# Tuning a nanobody against a Streptomyces restriction endonuclease

The target is a restriction endonuclease from Streptomyces lonarensis: MSPTAFEEACAELLVRDGFLDVRRVGGSGDLAADVLARDGEGRRVVVQCKRYLSPVGSGHLQRFNGTAVPEHGADLAVMVGLSGFTAPARAFAARHGIALVGDEELARWAVGTPLRAVLARPPDGGG

The starting nanobody, numbered sequentially along its chain: QVQLQESGGGLVQAGGSLRLSCAVSGSTSSIYILGWYRQAPGKQREFVASINKGGATFYRDSVKGRFTISRDNAKNTVYLQMNSLKPEDTAVYYCNAVLKDSDGGFEYRHYWGQGTQVTVSS

Predicted starting complex, target first:
């Protein structure tokens, strides 16, 4: 699955879940955002998708933290990591209020659990 | 472009049933997902149910088991069967179509009907 196809799959899950104004914006040229959306209360959701075959490290979370709110106005910043996140990345995300969708969360999201329910559970350390 | 026209709203007693219909016209082959949203006075519009091209359905938790979304492709119509209605279901119900914009490759545009009022009295 290409990076663009992965971004599109994430956007499709947001549409399935009833998010509004869903669009793909790409990664590198748009200050670390791949998909934008609004939830049912009008809050802005900013998503970055990482299709890496290894866990996403904290450097990516640090960069995303620096752009999600100031450049995109995020009320909810979400990072999706196909192969999960390192322990330092998870710690950084928890400190800064970045929601993580790792490999186990993504599997649940893909089979029908809505994003809000996926994010209501603590991250699984076993991925 | 698509146009959506809802019908079937009305007043019903709690515990009753109502079936909403939405006639869909225009560029219907481009529709990625069809759905229903609702808006109660003073509240934000909220998702109710959706159905994709393959017929897979998705529901807000509070209506799961009581509401059923379906579609008739021959008639270009989407339905919402609402059973065991509660006063909390009172709202204007909006039909929604999501089109995937293949020109430019990555935008999901929402098209809306005018809405139909559903009032559930206790």
């Amino acid at each position: 699955m290409s990076p663009t196809a992965f971004e599109e799959a994430c956007a499709e899950l947001l549409v399935r879940d009833g998010f509004l104004d869903v669009r793909r914006v790409g990664g590198s040229g748009d200050l670390a955002a791949d998909v934008l959306a609004r939830d049912g209360e009008g809050r802005r959701v900013v998503v970055q998708c990482k299709r890496y075959l290894s866990p996403v490290g904290s450097g990516h979370l640090q960069r995303f933290n620096g752009t999600a709110v100031p450049e995109h106005g995020a009320d909810l910043a979400v990072m999706v990591g196909l192969s999960g996140f390192t322990a330092p990345a998870r710690a950084f995300a928890a400190r800064h209020g970045i929601a993580l969708v790792g490999d186990e969360e993504l599997a649940r999201w893909a089979v029908g659990t809505p994003l809000r329910a996926v994010l209501a559970r603590p991250p699984d350390g076993g991925g | 472009q698509v146009q959506l026209q809802e019908s079937g709203g009305g007043l019903v007693q709690a515990g009753g049933s109502l079936r909403l219909s939405c006639a869909v016209s225009g560029s219907t082959s481009s529709i990625y997902i069809l759905g229903w949203y609702r808006q109660a006075p003073g509240k934000q519009r909220e998702f109710v149910a959706s159905i994709n091209k393959g017929g897979a359905t998705f529901y807000r938790d509070s209506v799961k088991g009581r509401f059923t979304i379906s579609r008739d492709n021959a008639k270009n119509t989407v339905y919402l069967q609402m059973n065991s209605l509660k006063p909390e279901d009172t709202a204007v119900y909006y039909c929604n179509a999501v089109l995937k914009d293949s020109d430019g490759g990555f935008e999901y545009r929402h098209y809306w009907g005018q809405g139909t009022q559903v009032t559930v009295s206790s």

Every structure and outcome here comes from computational prediction of the binding interface, not from measurement.

## F58Y, E107V and H110N

The binder's F58 rests against target R16, D17 and P114, its E107 against R23, and its H110 against L20. Which way does predicted affinity move with F58Y, E107V and H110N?

Sharply downward. The variant has no reliable docking position, so contacts cannot explain the loss. The starting nanobody remains the parent sequence.

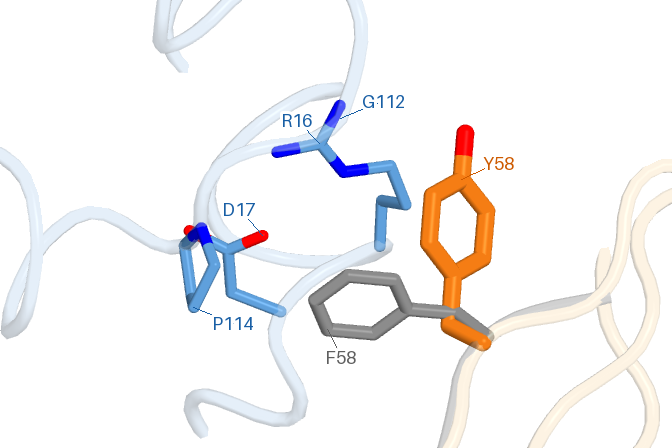
F58Y laid onto the parent's pose, with the old side chain gray, the new one orange, and target R16, D17, G112 and P114 blue. Here and below, any dashes link polar atoms that lie close in one sampled model; the text follows the consensus of the predictions, so the two can differ.

## F58Y and F106V

The binder's F106 leans on target R24, and their backbones share a hydrogen bond. Would F106V, together with F58Y, be a gain or a loss for binding?

A large predicted loss. The complex is too uncertain to reveal which replacement is responsible, and neither is kept.

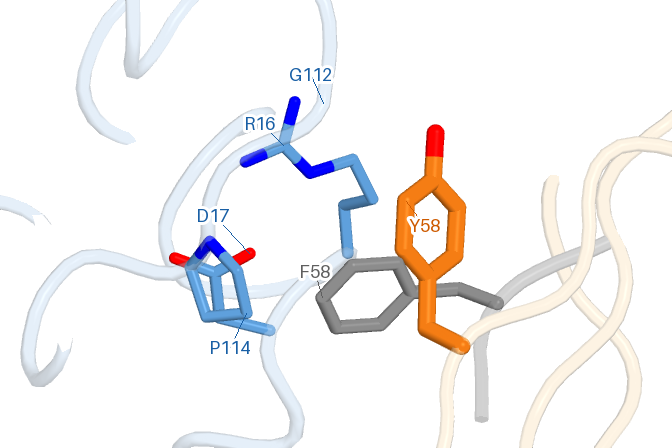
F58Y beside target R16, D17, G112 and P114.

## A56S, F58Y and F106V

The binder's A56, in CDR2, makes no consistent target contact. Does a variant adding A56S to F58Y and F106V outperform the parent sequence?

No, it is predicted to underperform. Serine does not rescue the pair, and the binding geometry remains unresolved.

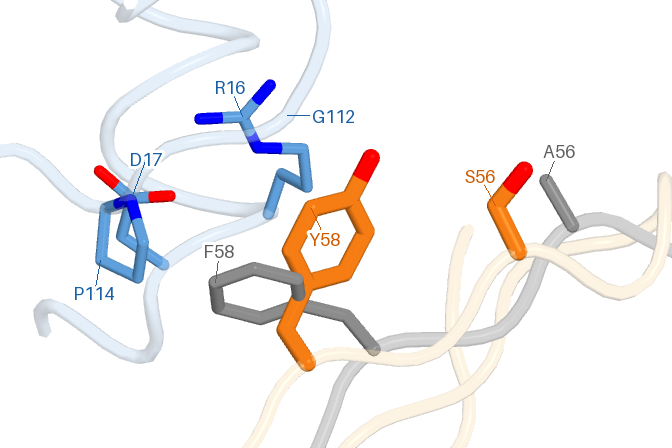
F58Y and A56S with target R16, D17, G112 and P114.

## Y32F, F106Y and E107P

In CDR1, the binder's Y32 touches target E12 and V15, while F106 and E107 in CDR3 meet target R24 and R23. Would Y32F, F106Y and E107P hurt the binder's grip?

Yes, predicted binding weakens greatly, with no dependable pose. Proline might distort the backbone pairing beside it, but its effect is not isolated.

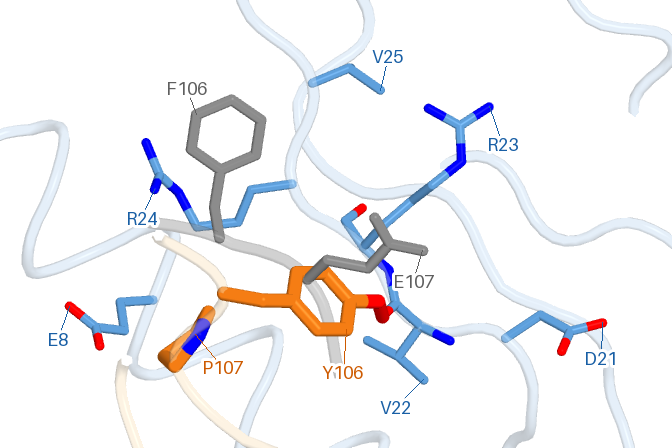
F106Y and E107P near target E8 and the stretch from D21 to V25.

## F58Y, D103S and H110N

The binder's D103, in CDR3, has no steady partner, whereas F58 meets target R16, D17 and P114, and H110 meets target L20. Where do F58Y, D103S and H110N take predicted affinity?

Sharply upward, and this variant becomes the parent sequence. Y58 keeps the old packing and adds hydrogen bonds to target D17 and the backbone of G112. N110 still touches L20, and S103 stays unengaged. Elsewhere, binder F106 gains target R23 and V35, while binder Y108 loses target A11.

The new hydroxyl plausibly helps by satisfying polar groups in the target's loops. Yet F58Y and H110N fare badly alongside E107V with D103 retained, so the surrounding sequence appears to matter.

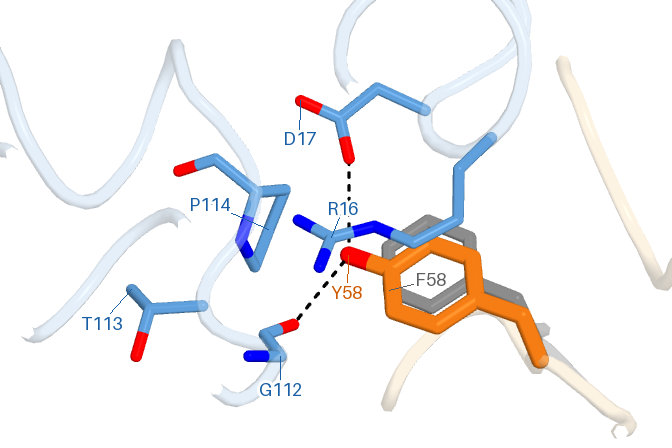
F58Y among target R16, D17, G112, T113 and P114.

## Y58W, K100D and Y108L

The binder's Y58 bonds to target D17 and G112, and its K100 forms salt bridges with target E8 and E12. Its Y108 covers target V15 and V22, pairing backbones with the latter. Are Y58W, K100D and Y108L a gain or a loss?

A heavy loss in predicted binding, without a trustworthy pose. Aspartate facing two glutamates suggests repulsion, although either lost tyrosine could also matter.

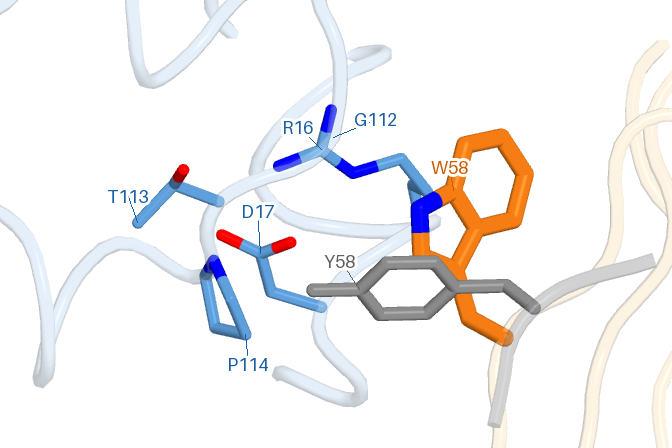
Y58W near target R16, D17, G112 and P114.

## G105R, F106I and N110A

The binder's G105 grazes target R24, its F106 spreads across target E7, E8, A11, R23, R24 and V35, and its N110 touches L20. Is it fair to say that G105R, F106I and N110A improve on the parent sequence?

No, predicted binding falls far short, and the placement is uncertain. An arginine beside target R24 may be repelled, but these replacements cannot be judged separately.

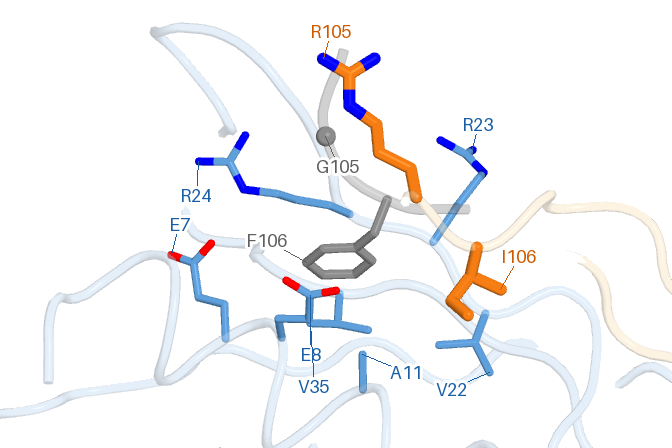
F106I and G105R laid onto the parent's pose, near target E8, R23, R24 and V35.

## Y32F and Y58H

The binder's Y32 lies against target V15, and its Y58 bonds to target D17 and G112. Would Y32F and Y58H loosen the grip?

Yes, modelled binding is much weaker, and no convincing pose emerges. Both replacements remove a tyrosine hydroxyl, and the shorter histidine may not reach the same partners.

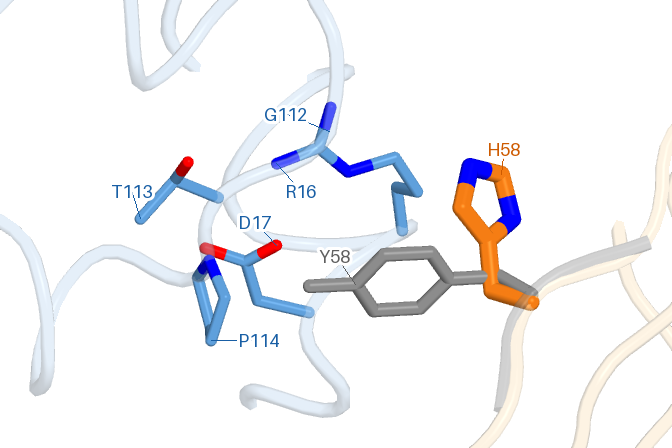
Y58H laid onto the parent's pose, beside target R16, D17, G112 and P114.

## G54D and F106V

The binder's G54, in CDR2, has no lasting contact, while its F106 spans the target's helix at E7, E8 and A11 and reaches R23, R24 and V35. In which direction do G54D and F106V move predicted affinity?

Upward, giving a new parent sequence. V106 touches only target E8 and R24 but preserves the backbone bond to R24. D54 finds no steady partner, and binder K100 loses its salt bridge to target E12.

Valine favors extended backbones, which may suit pairing with a target strand. However, F106V also appears in earlier losing variants, and the contacts do not explain this gain.

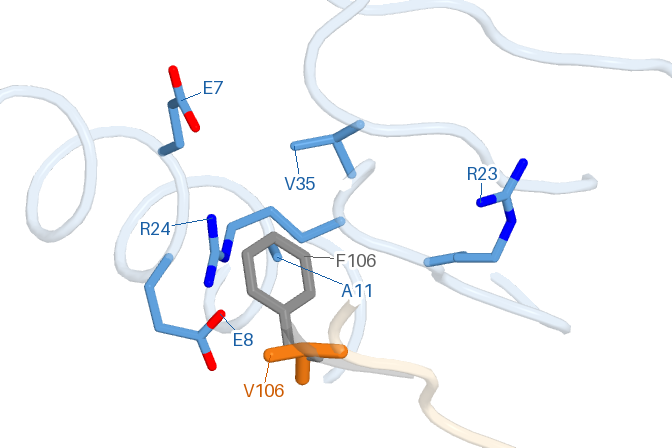
F106V with target E7, E8, A11, R23, R24 and V35.

## Y32L, V98L and Y108A

The binder's Y32, V98 and Y108 converge on target V15. Y108 also pairs with target V22 and now hydrogen-bonds to E8. Would binding gain or lose from Y32L, V98L and Y108A?

It is predicted to lose heavily. No reliable pose shows why, but removing two rings and enlarging the valine probably spoils the hydrophobic fit around V15.

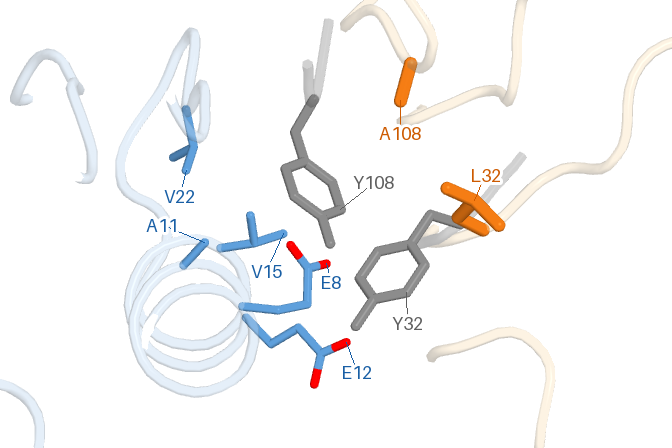
Y108A and Y32L laid onto the parent's pose, near target E8, E12, V15 and V22.

## T28V, N52R and E107V

The binder's T28 in CDR1 and N52 in CDR2 lack steady contacts, and its E107 rests on target R23. Does the variant with T28V, N52R and E107V beat the parent sequence?

No, its computed binding is far poorer. With the docking uncertain, contacts offer no explanation.

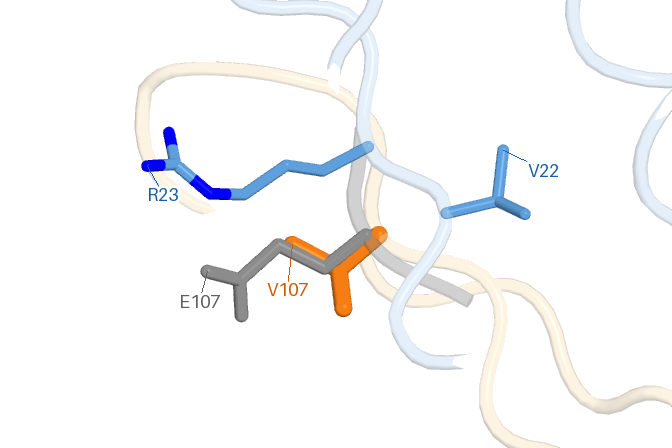
E107V beside target V22 and R23.

## S30R, I33A and E107V

In the binder's CDR1, S30 has no regular partner and I33 only brushes target V15. Would S30R and I33A, combined with E107V beside target R23, hurt the grip?

No, they are predicted to improve it, and all three enter the parent sequence. V107 keeps the contact with R23, while R30 and A33 make no steady contact. Valine may suit the paired strand, and added positive charge may complement the target's acidic surface. Since E107V also occurs in two losing variants, any benefit seems to depend on its companions.

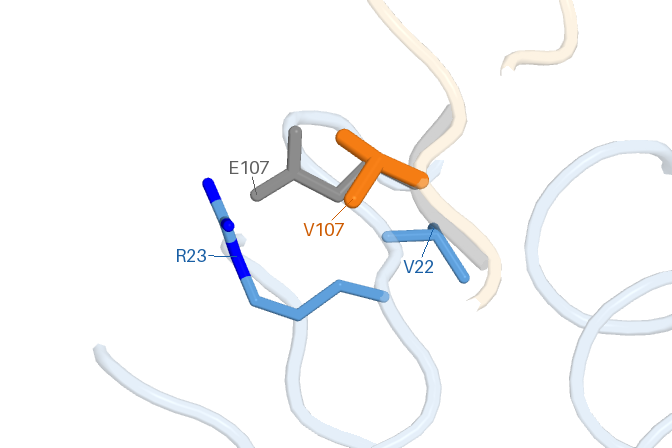
E107V with target V22 and R23.

## Y32W, Y58T and V107P

The binder's Y32 and V107 touch target V15 and R23, respectively. Its Y58 now meets target R16 and G112, bonding to the G112 backbone. Which way does predicted affinity go with Y32W, Y58T and V107P?

Steeply downward, with no credible pose. Tryptophan may crowd V15, threonine may fall short of G112, or proline may disrupt the strand.

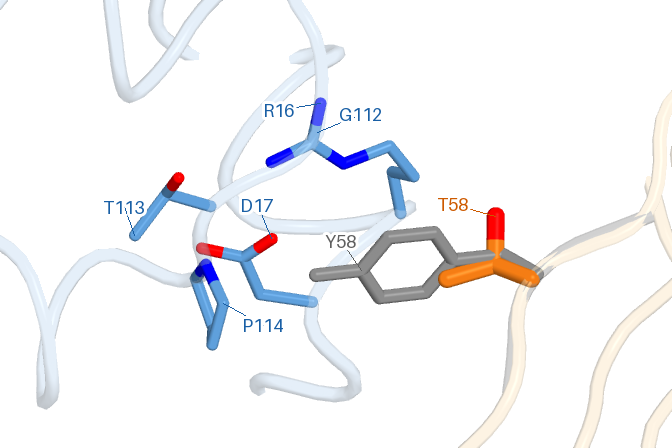
Y58T laid onto the parent's pose, near target R16, D17, G112 and P114.

## Y58W and V106F

The binder's Y58 bonds to the backbone of target G112, and its V106 pairs with target R24. Would Y58W and V106F be a gain or a loss?

A predicted loss. W58 still touches target R16 and G112 but lacks the hydrogen bond. F106 keeps its backbone bond and regains target E7, E8, A11, R23 and V35. The missing bond may be the cost, and the wider packing is not enough to keep the variant level.

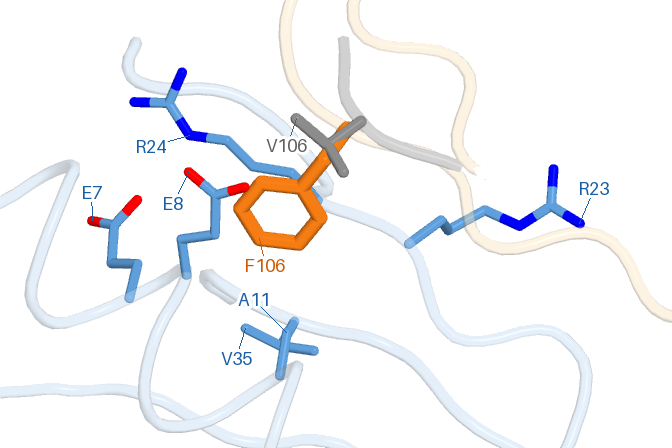
V106F among target E7, E8, A11, R23, R24 and V35.

## V106F and N110H

The binder's V106 sits on target R24, and its N110 on target L20. Does restoring the original residues with V106F and N110H outperform the parent sequence?

No, it is predicted to underperform by a wide margin. F106 adds target E7, E8, A11 and R23, and H110 still touches L20. Binder K100 regains its salt bridge to target E12, binder Y108 shifts its hydrogen bond from E8 to E12, and framework Y37 loses its packing against target G18. The larger side chains may seat the nanobody less favorably, though neither is tested alone.

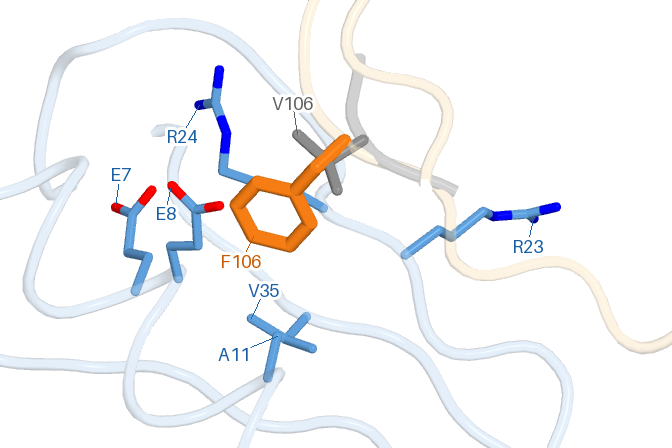
V106F near target E7, E8, A11, R23 and R24.

## What the target wants from a binder

The best design carries S30R, I33A, G54D, F58Y, D103S, F106V, E107V and H110N. Its interface is confidently modelled, and its predicted binding is far better than the starting nanobody's.

Its sequence: QVQLQESGGGLVQAGGSLRLSCAVSGSTSRIYALGWYRQAPGKQREFVASINKDGATYYRDSVKGRFTISRDNAKNTVYLQMNSLKPEDTAVYYCNAVLKDSSGGVVYRNYWGQGTQVTVSS

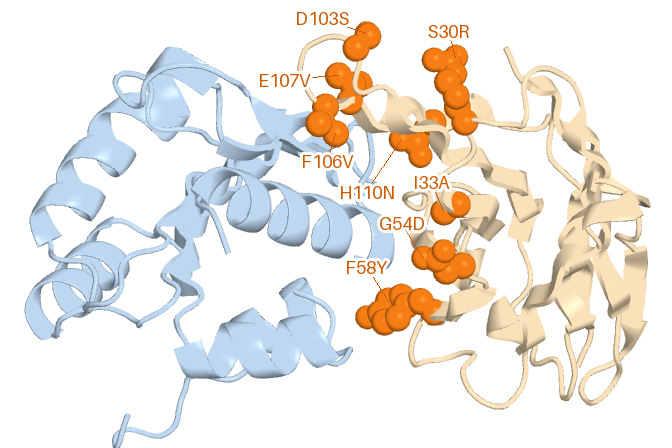
The final complex, with the target pale blue, the binder pale orange and side chains differing from the start as orange spheres.

The predictions favor a CDR3 that pairs backbones with the target, joining binder positions 106 and 108 to target R24 and V22. Compact valines at 106 and 107, with asparagine at 110 against target L20, suit this design, although each also appears in losing combinations.

They also favor binder Y32, V98 and Y108 around target V15, a positive K100 facing target E8, and a tyrosine at 58 that reaches the backbone of target G112. Framework Y37, F47 and W112 cover target G18 and L20, and framework Q44 meets target E41, but these positions are never varied.

The predictions disfavor variants with proline at binder position 107, aspartate at 100, or replacements of the tyrosines at 32, 58 and 108. Because every variant combines replacements, these preferences are firmer for whole combinations than for any single residue.